Sequence changes in a minibinder against a bacterial TRX domain protein

The target is a bacterial spermatogenesis-associated protein 20-like TRX domain-containing protein.

Target sequence: MTNRLAKSQSLYLRKHAENPVDWWPWSEEALETARREDKPIFLSIGYSSCHWCTVMEGEAFSDEKIAQYLNEKFLPIKVDREERPDVDSIYMQALQMLTGQGGWPLNIFLTPDDLTPFVGGTYFPVEPRYGRPGFLEVLQKIRGFYDIEKINLTT

Starting binder sequence: LNLVRIAENRYAFDAGRLRIWAAVQPYKGGRAKLVLVAEVKGENYILFHLRPIIIPDKSEETVKRVLEEHEEELRRFFERAFGL

Structure prediction before any mutation:
């Protein structure tokens, strides 16, 4: 089953069209859907010659359990930095300003209402290794954090 | 509190298993805001604090005072968010 990236002009994005992740391109429709459904956005930015982008595409973004959770609990958006350098610049600068670190793949979680980054990183492995959690566990913690903050904001 | 200034508007300190980063950004009325990010040392992701702390100015003295006043609250908040 293909996702929305199959129609993209970007070769990098079309490589992700067969991922079990139901990727959206960056678009007004995607952003409005995330806001309407109250889903935190998972924004993933990369490019064709990026080694770790390719590794993550073939591992985490091809894992059926990870994809099922992403599709259910988040709005996943994939960006080619060469197609949208404006989007890449904004969020790379945000991560670098806060931590002094950055790189690709850039994986950022945004609030749907105002597109504010609340979690950021570069690479996430599928399985726990070297004391690092696997990506599914990370996603579960992030969604839990989002739910807690949303509750606090409504009071 | 062992606050380290990393850059003109960026600070960091350790709180147990956490590394906490603070960025100072301008805010209306000549005030500033602290945007806070935490990570568990050795883990591969960073958690932003969604509610910045508004401070009266961007001076290092003010930043240090405010972070010291909120240190335990911030530690408890991020520990809960990370499931520690």
């Amino acid at each position: 089953m293909t996702n929305r990236l199959a129609k993209s002009q970007s070769l990098y994005l079309r490589k992700h069209a067969e991922n079990p992740v139901d990727w959206w391109p960056w678009s007004e429709e995607a952003l409005e859907t995330a806001r309407r459904e109250d889903k935190p956005i998972f924004l993933s930015i990369g490019y064709s010659s990026c080694h770790w982008c390719t590794v993550m595409e073939g591992e985490a973004f091809s894992d059926e359990k990870i994809a099922q959770y992403l599709n259910e609990k988040f709005l996943p958006i994939k960006v080619d930095r060469e197609e949208r350098p404006d989007v890449d610049s904004i969020y790379m600068q945000a991560l670098q300003m806060l931590t002094g670190q950055g790189g690709w793949p850039l994986n950022i979680f945004l609030t749907p209402d105002d597109l504010t980054p609340f979690v950021g990183g570069t690479y996430f492995p599928v399985e726990p290794r070297y004391g690092r959690p696997g990506f599914l566990e990370v996603l579960q913690k992030i969604r839990g954090f989002y739910d807690i903050e949303k509750i606090n904001l409504t009071t | 509190l062992n606050l380290v200034r990393i850059a003109e508007n960026r600070y960091a300190f350790d709180a147990g298993r956490l590394r906490i980063w603070a960025a100072v950004q301008p805010y209306k009325g000549g005030r500033a805001k602290l945007v806070l990010v935490a990570e568990v040392k050795g883990e591969n992701y960073i958690l932003f604090h969604l509610r910045p702390i508004i401070i009266p100015d961007k001076s290092e003295e003010t930043v240090k005072r405010v972070l010291e006043e909120h240190e335990e609250e911030l530690r408890r908040f991020f520990e809960r968010a990370f499931g520690l």

All structures here are predictions, and every effect on binding is computed from them rather than measured.

The first variant, Tyr45Trp in the binder's fifth strand, is predicted to be deleterious. Tyr45 rests against target Val119, Phe124 and Val138, whereas the tryptophan variant cannot be placed reliably on the target. The larger ring may not fit this hydrophobic patch. The starting binder remains the parent sequence, the one on which further changes are made.

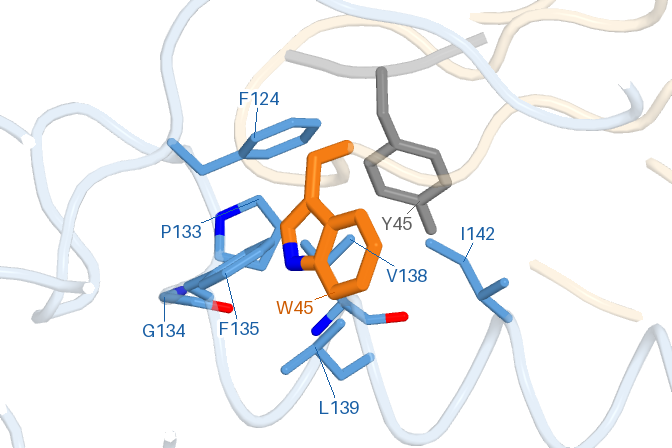
Tyr45Trp is laid onto the parent pose near target Phe124 and Val138, with the old side chain gray, the new one orange and target residues blue. These views use one predicted model apiece and draw its polar contacts as dashes; the text follows the consensus of the predictions, so the two can differ.

With Leu50Arg, in the loop after that strand, computed binding goes up. Leucine touches target Phe118, Phe145 and Glu149; arginine keeps only Glu149, whose negative charge may suit it. Elsewhere, binder Arg10 gains contact with target Leu98, and binder Ile46 with target Leu95 and Gly120, so the benefit need not be local. This variant becomes the parent sequence.

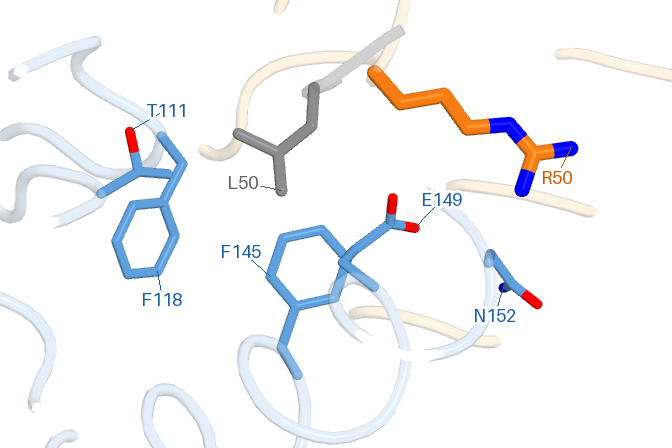
Leu50Arg is shown with target Phe118, Phe145 and Glu149.

Phe48Arg, in the fifth strand, is expected to reduce affinity. Phe48 lies against target Leu98, Pro117, Phe118 and Val119, and its backbone hydrogen-bonds to that of Phe118. The arginine variant has no dependable modelled position, plausibly because the ring's hydrophobic contacts are lost.

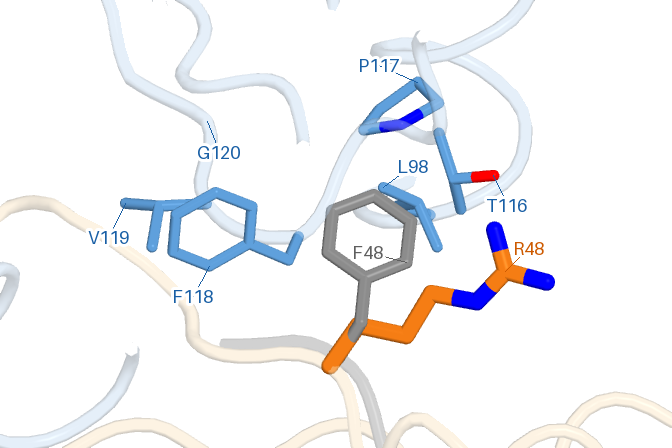
Phe48Arg is shown with target Leu98, Pro117 and Phe118.

Combining Tyr45Trp and Phe48Arg is predicted to diminish binding greatly. Each change is unfavorable alone, and the pair gives no trustworthy complex. Disturbing both aromatic positions probably leaves the strand with too little hydrophobic support.

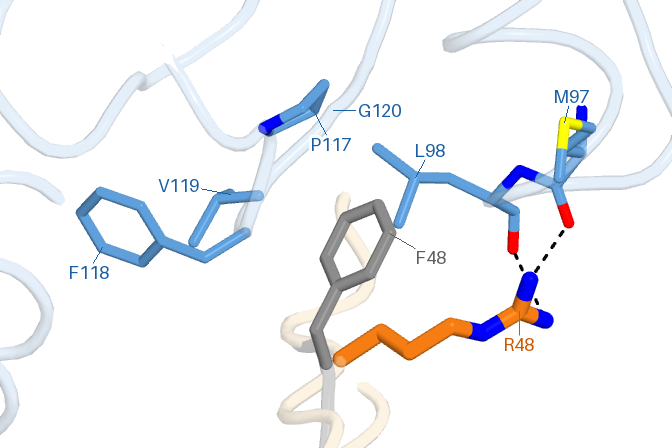
Phe48Arg, from the paired changes, appears beside target Leu98, Phe118 and Val119.

Computed binding goes down with Phe48Lys. The binder's placement is again uncertain. Like arginine, lysine is flexible and charged, and seems a poor substitute for a ring lying against target Leu98 and Val119 in this parent sequence.

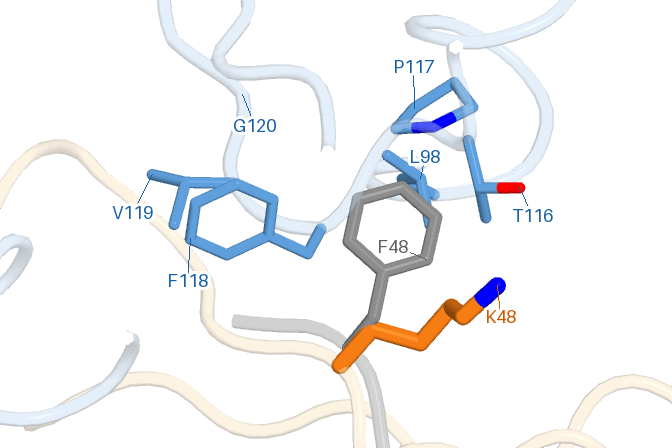
Phe48Lys is shown with target Leu98, Phe118 and Val119.

Glu43Asp, in the loop before the fifth strand, is predicted to be neutral. Glutamate leans on target Pro133, while the shorter aspartate only grazes Gly131, Arg132 and Pro133. The charge is preserved, and the closer contact apparently matters little. The parent sequence keeps Glu43.

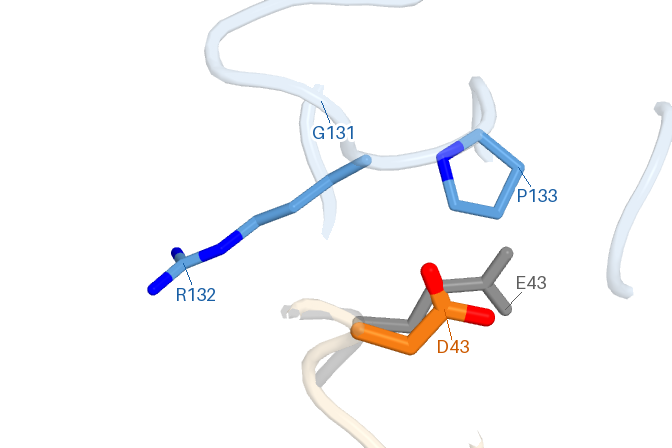
Glu43Asp appears beside target Gly131, Arg132 and Pro133.

Together, Asn44Met and Tyr45Leu, where that loop meets the strand, are expected to reduce affinity. Binder Asn44 hydrogen-bonds to the backbone of target Tyr123 and touches Arg132. Methionine lacks its amide group, and leucine offers less surface than tyrosine to the target's Phe124 patch. Either loss could matter, but the changes come together and yield no reliable structure.

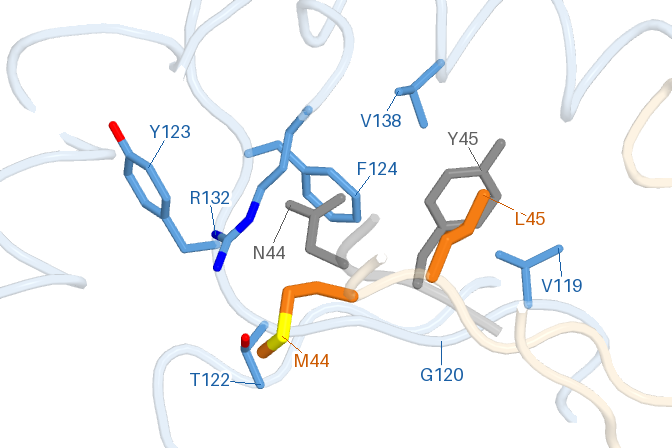
Asn44Met and Tyr45Leu are shown with target Tyr123, Phe124 and Val138.

Phe48Arg paired with Arg50Pro is predicted to boost binding greatly. Arg48 keeps the backbone pairing and contact with target Phe118, and adds hydrogen bonds to the backbones of target Pro117 and Leu153. Pro50 retains contact with target Glu149 and also reaches Asn152 and Leu153, although binder Arg10 loses touch with target Leu98.

This variant differs from the unfavorable Phe48Arg variant only by the proline, so the neighbor makes the difference when Arg48 is present. Proline restricts the backbone and may shape the loop so that arginine can reach its partners. Its effect alongside Phe48 is untested. Both changes enter the parent sequence.

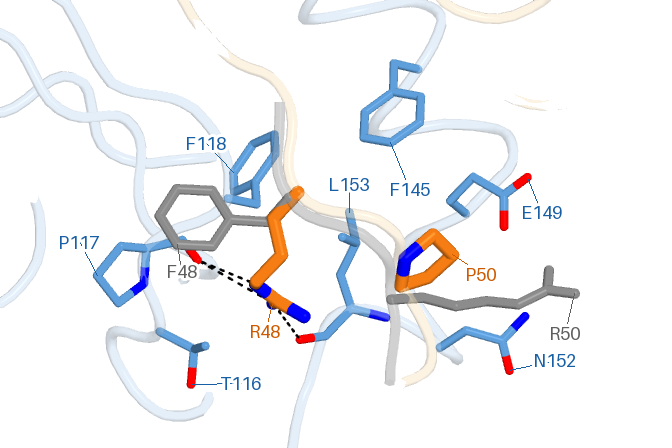
Phe48Arg and Arg50Pro are shown with target Pro117, Phe118, Glu149 and Leu153.

Leu47Lys, in the fifth strand, is predicted to be strongly deleterious. Leucine sits against target Phe145, and with lysine no convincing complex emerges. Burying a charge in this nonpolar spot is likely to be costly.

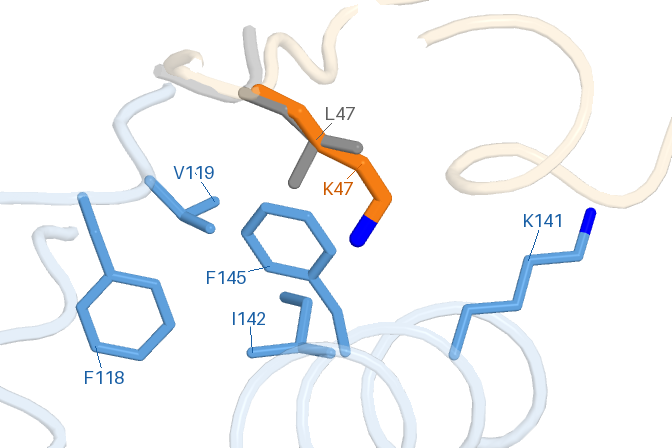
Leu47Lys is laid onto the parent pose near target Val119 and Phe145.

With Leu47Thr, computed binding goes down sharply, and the binder's position is again unresolved. Threonine is uncharged and generally suits strands, so the likelier problem is a side chain too short and polar to cover target Phe145.

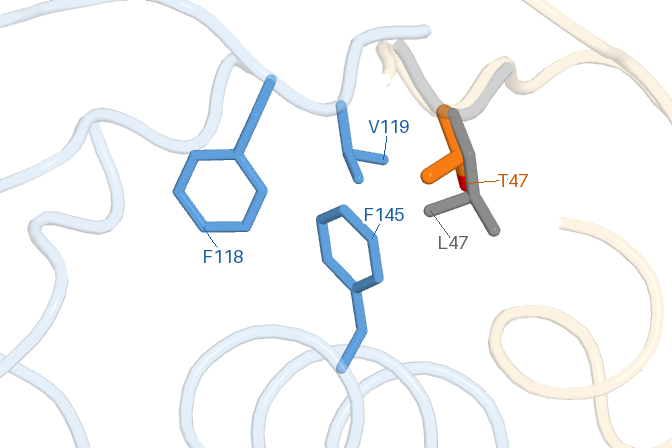
Leu47Thr appears beside target Phe118, Val119 and Phe145.

The loop change Asn44Arg is expected to reduce affinity substantially. Asparagine's hydrogen bond to target Tyr123 and its contacts with Phe124 and Arg132 give way to a positive charge close to target Arg132. Repulsion probably compounds the lost bond.

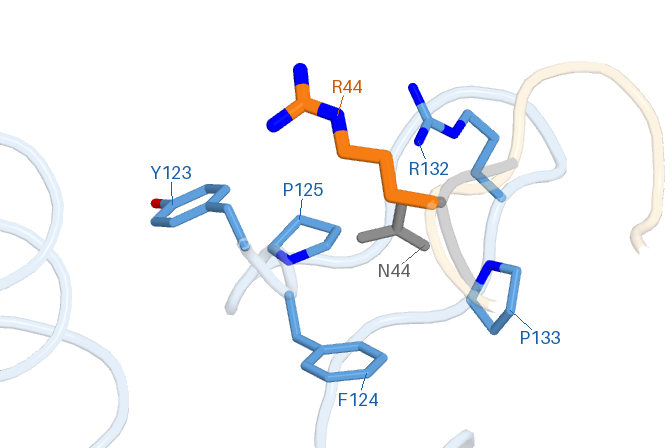
Asn44Arg is shown with target Tyr123, Phe124 and Arg132.

Arg10Leu in the second strand, combined with Phe77Arg in the binder's helix, is predicted to diminish binding severely. In the parent sequence, Arg10 hydrogen-bonds to the backbone of target Thr99, and Phe77 meets target Phe145 and Glu149. A leucine side chain cannot make that bond, and arginine puts a charge where a ring was. The variant has no reliable placement, and neither change can be singled out.

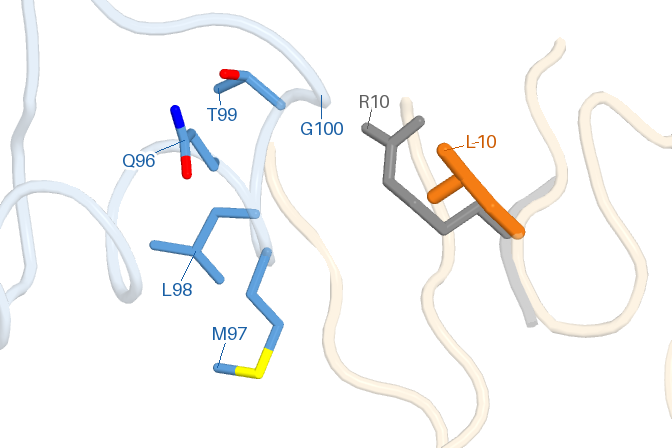
Arg10Leu is laid onto the parent pose near target Gln96, Leu98 and Thr99.

Making Arg48Asn in the strand and Arg51His in the following loop is predicted to be highly deleterious. Asparagine may be too short to bridge target Pro117 and Leu153, and histidine may disturb the contact between binder Arg51 and target Asn152. The modelled complex is too uncertain to distinguish these explanations.

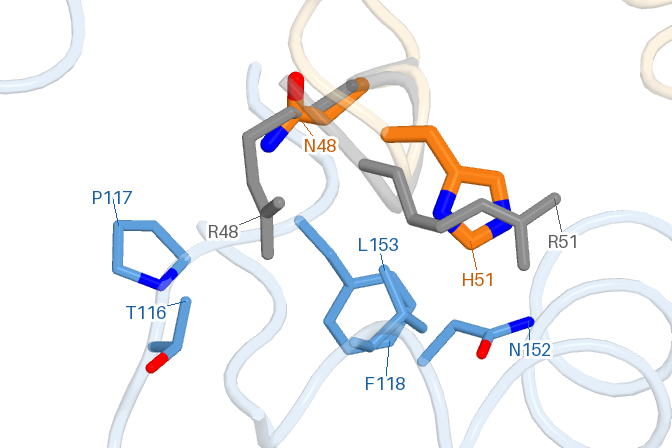
Arg48Asn and Arg51His appear with target Pro117, Asn152 and Leu153.

Leu47Tyr is expected to reduce affinity by a wide margin. Tyrosine keeps the contact with target Phe145 and adds Val119. Meanwhile, binder Ile46 gains target Leu98, and binder Phe77 loses target Glu149. These contacts do not explain so large a drop, though extra bulk or a poorly accommodated hydroxyl could contribute. Leu47 stays.

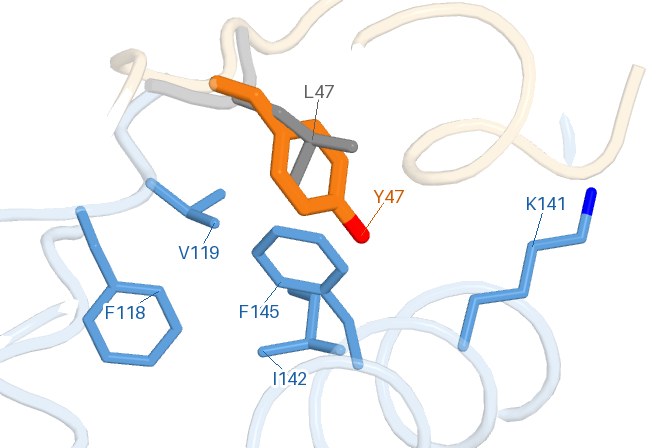
Leu47Tyr is shown with target Val119, Lys141 and Phe145.

With Ile6Glu, in the first strand, computed binding goes up markedly. Isoleucine has no consistent contact with the target, and glutamate only brushes target Thr99, so direct contacts do not account for the gain. An electrostatic effect or a subtle adjustment of the binder's sheet is possible. The change is carried forward.

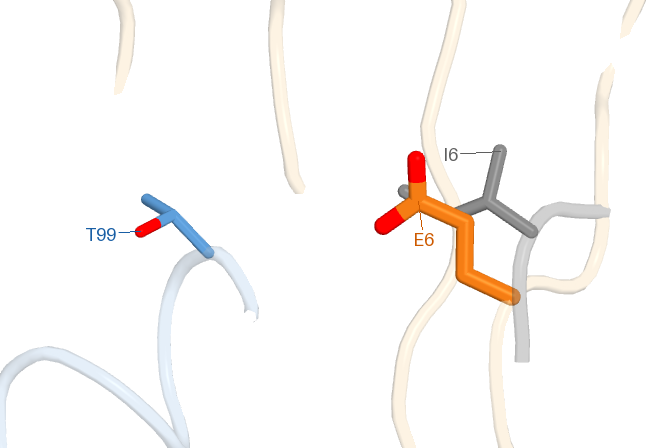
Ile6Glu appears beside target Thr99.

Ala23Met in the third strand, together with Tyr45Leu, is predicted to diminish binding greatly. The small Ala23 fits against target Leu98, where methionine might crowd the interface, while leucine removes the ring that meets target Val119, Phe124 and Val138. No dependable complex results. Both variants containing Tyr45Leu fare poorly, but each carries another change, so its share is unknown.

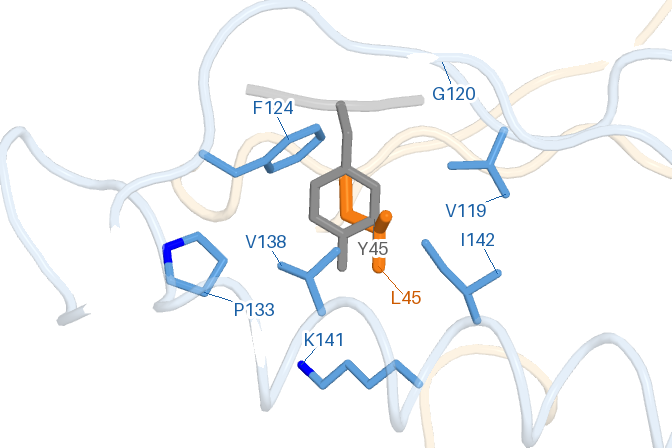
Tyr45Leu is shown with target Val119, Phe124 and Val138.

The best design overall carries Ile6Glu, Phe48Arg and Leu50Pro relative to the start, and its predicted binding is far stronger.

Final binder sequence: LNLVREAENRYAFDAGRLRIWAAVQPYKGGRAKLVLVAEVKGENYILRHPRPIIIPDKSEETVKRVLEEHEEELRRFFERAFGL

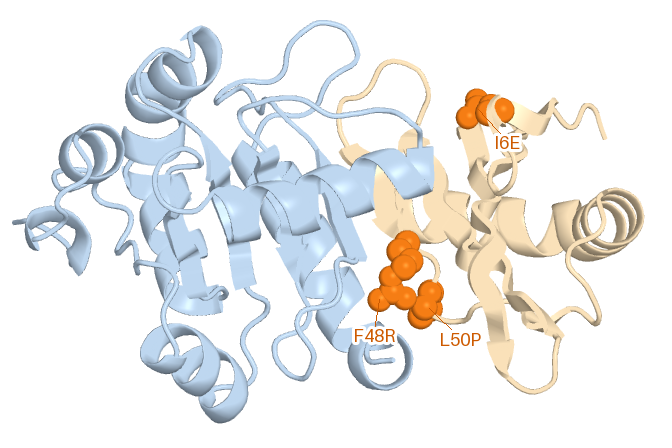
The whole final complex shows the target in pale blue and the binder in pale orange, with side chains that differ from the start as orange spheres.

The predictions favor a binder whose fifth strand pairs with the target's backbone, Ile46 with target Gly120 and residue 48 with target Phe118. Along that strand, they favor tyrosine at 45 for the patch of target Val119, Phe124 and Val138, and a medium-sized hydrophobic leucine at 47 against target Phe145. Binder Trp21, Ala23, Val35 and Val37 cover target Leu98 and Thr99, and binder Phe77 and Ala81 also meet Phe145, though none of these is tested alone.

Around this core, the favored polar side chains reach the target's backbone: binder Asn44, Arg10 and Arg48, the last helpful only in company with Pro50. Glutamate is preferred at binder position 6 for unclear reasons, and either acidic residue serves at 43. The predictions argue against tryptophan at 45, against charged, small polar or bulky aromatic replacements at 47, against a positive charge at 48 without the proline, and against a positive charge beside target Arg132.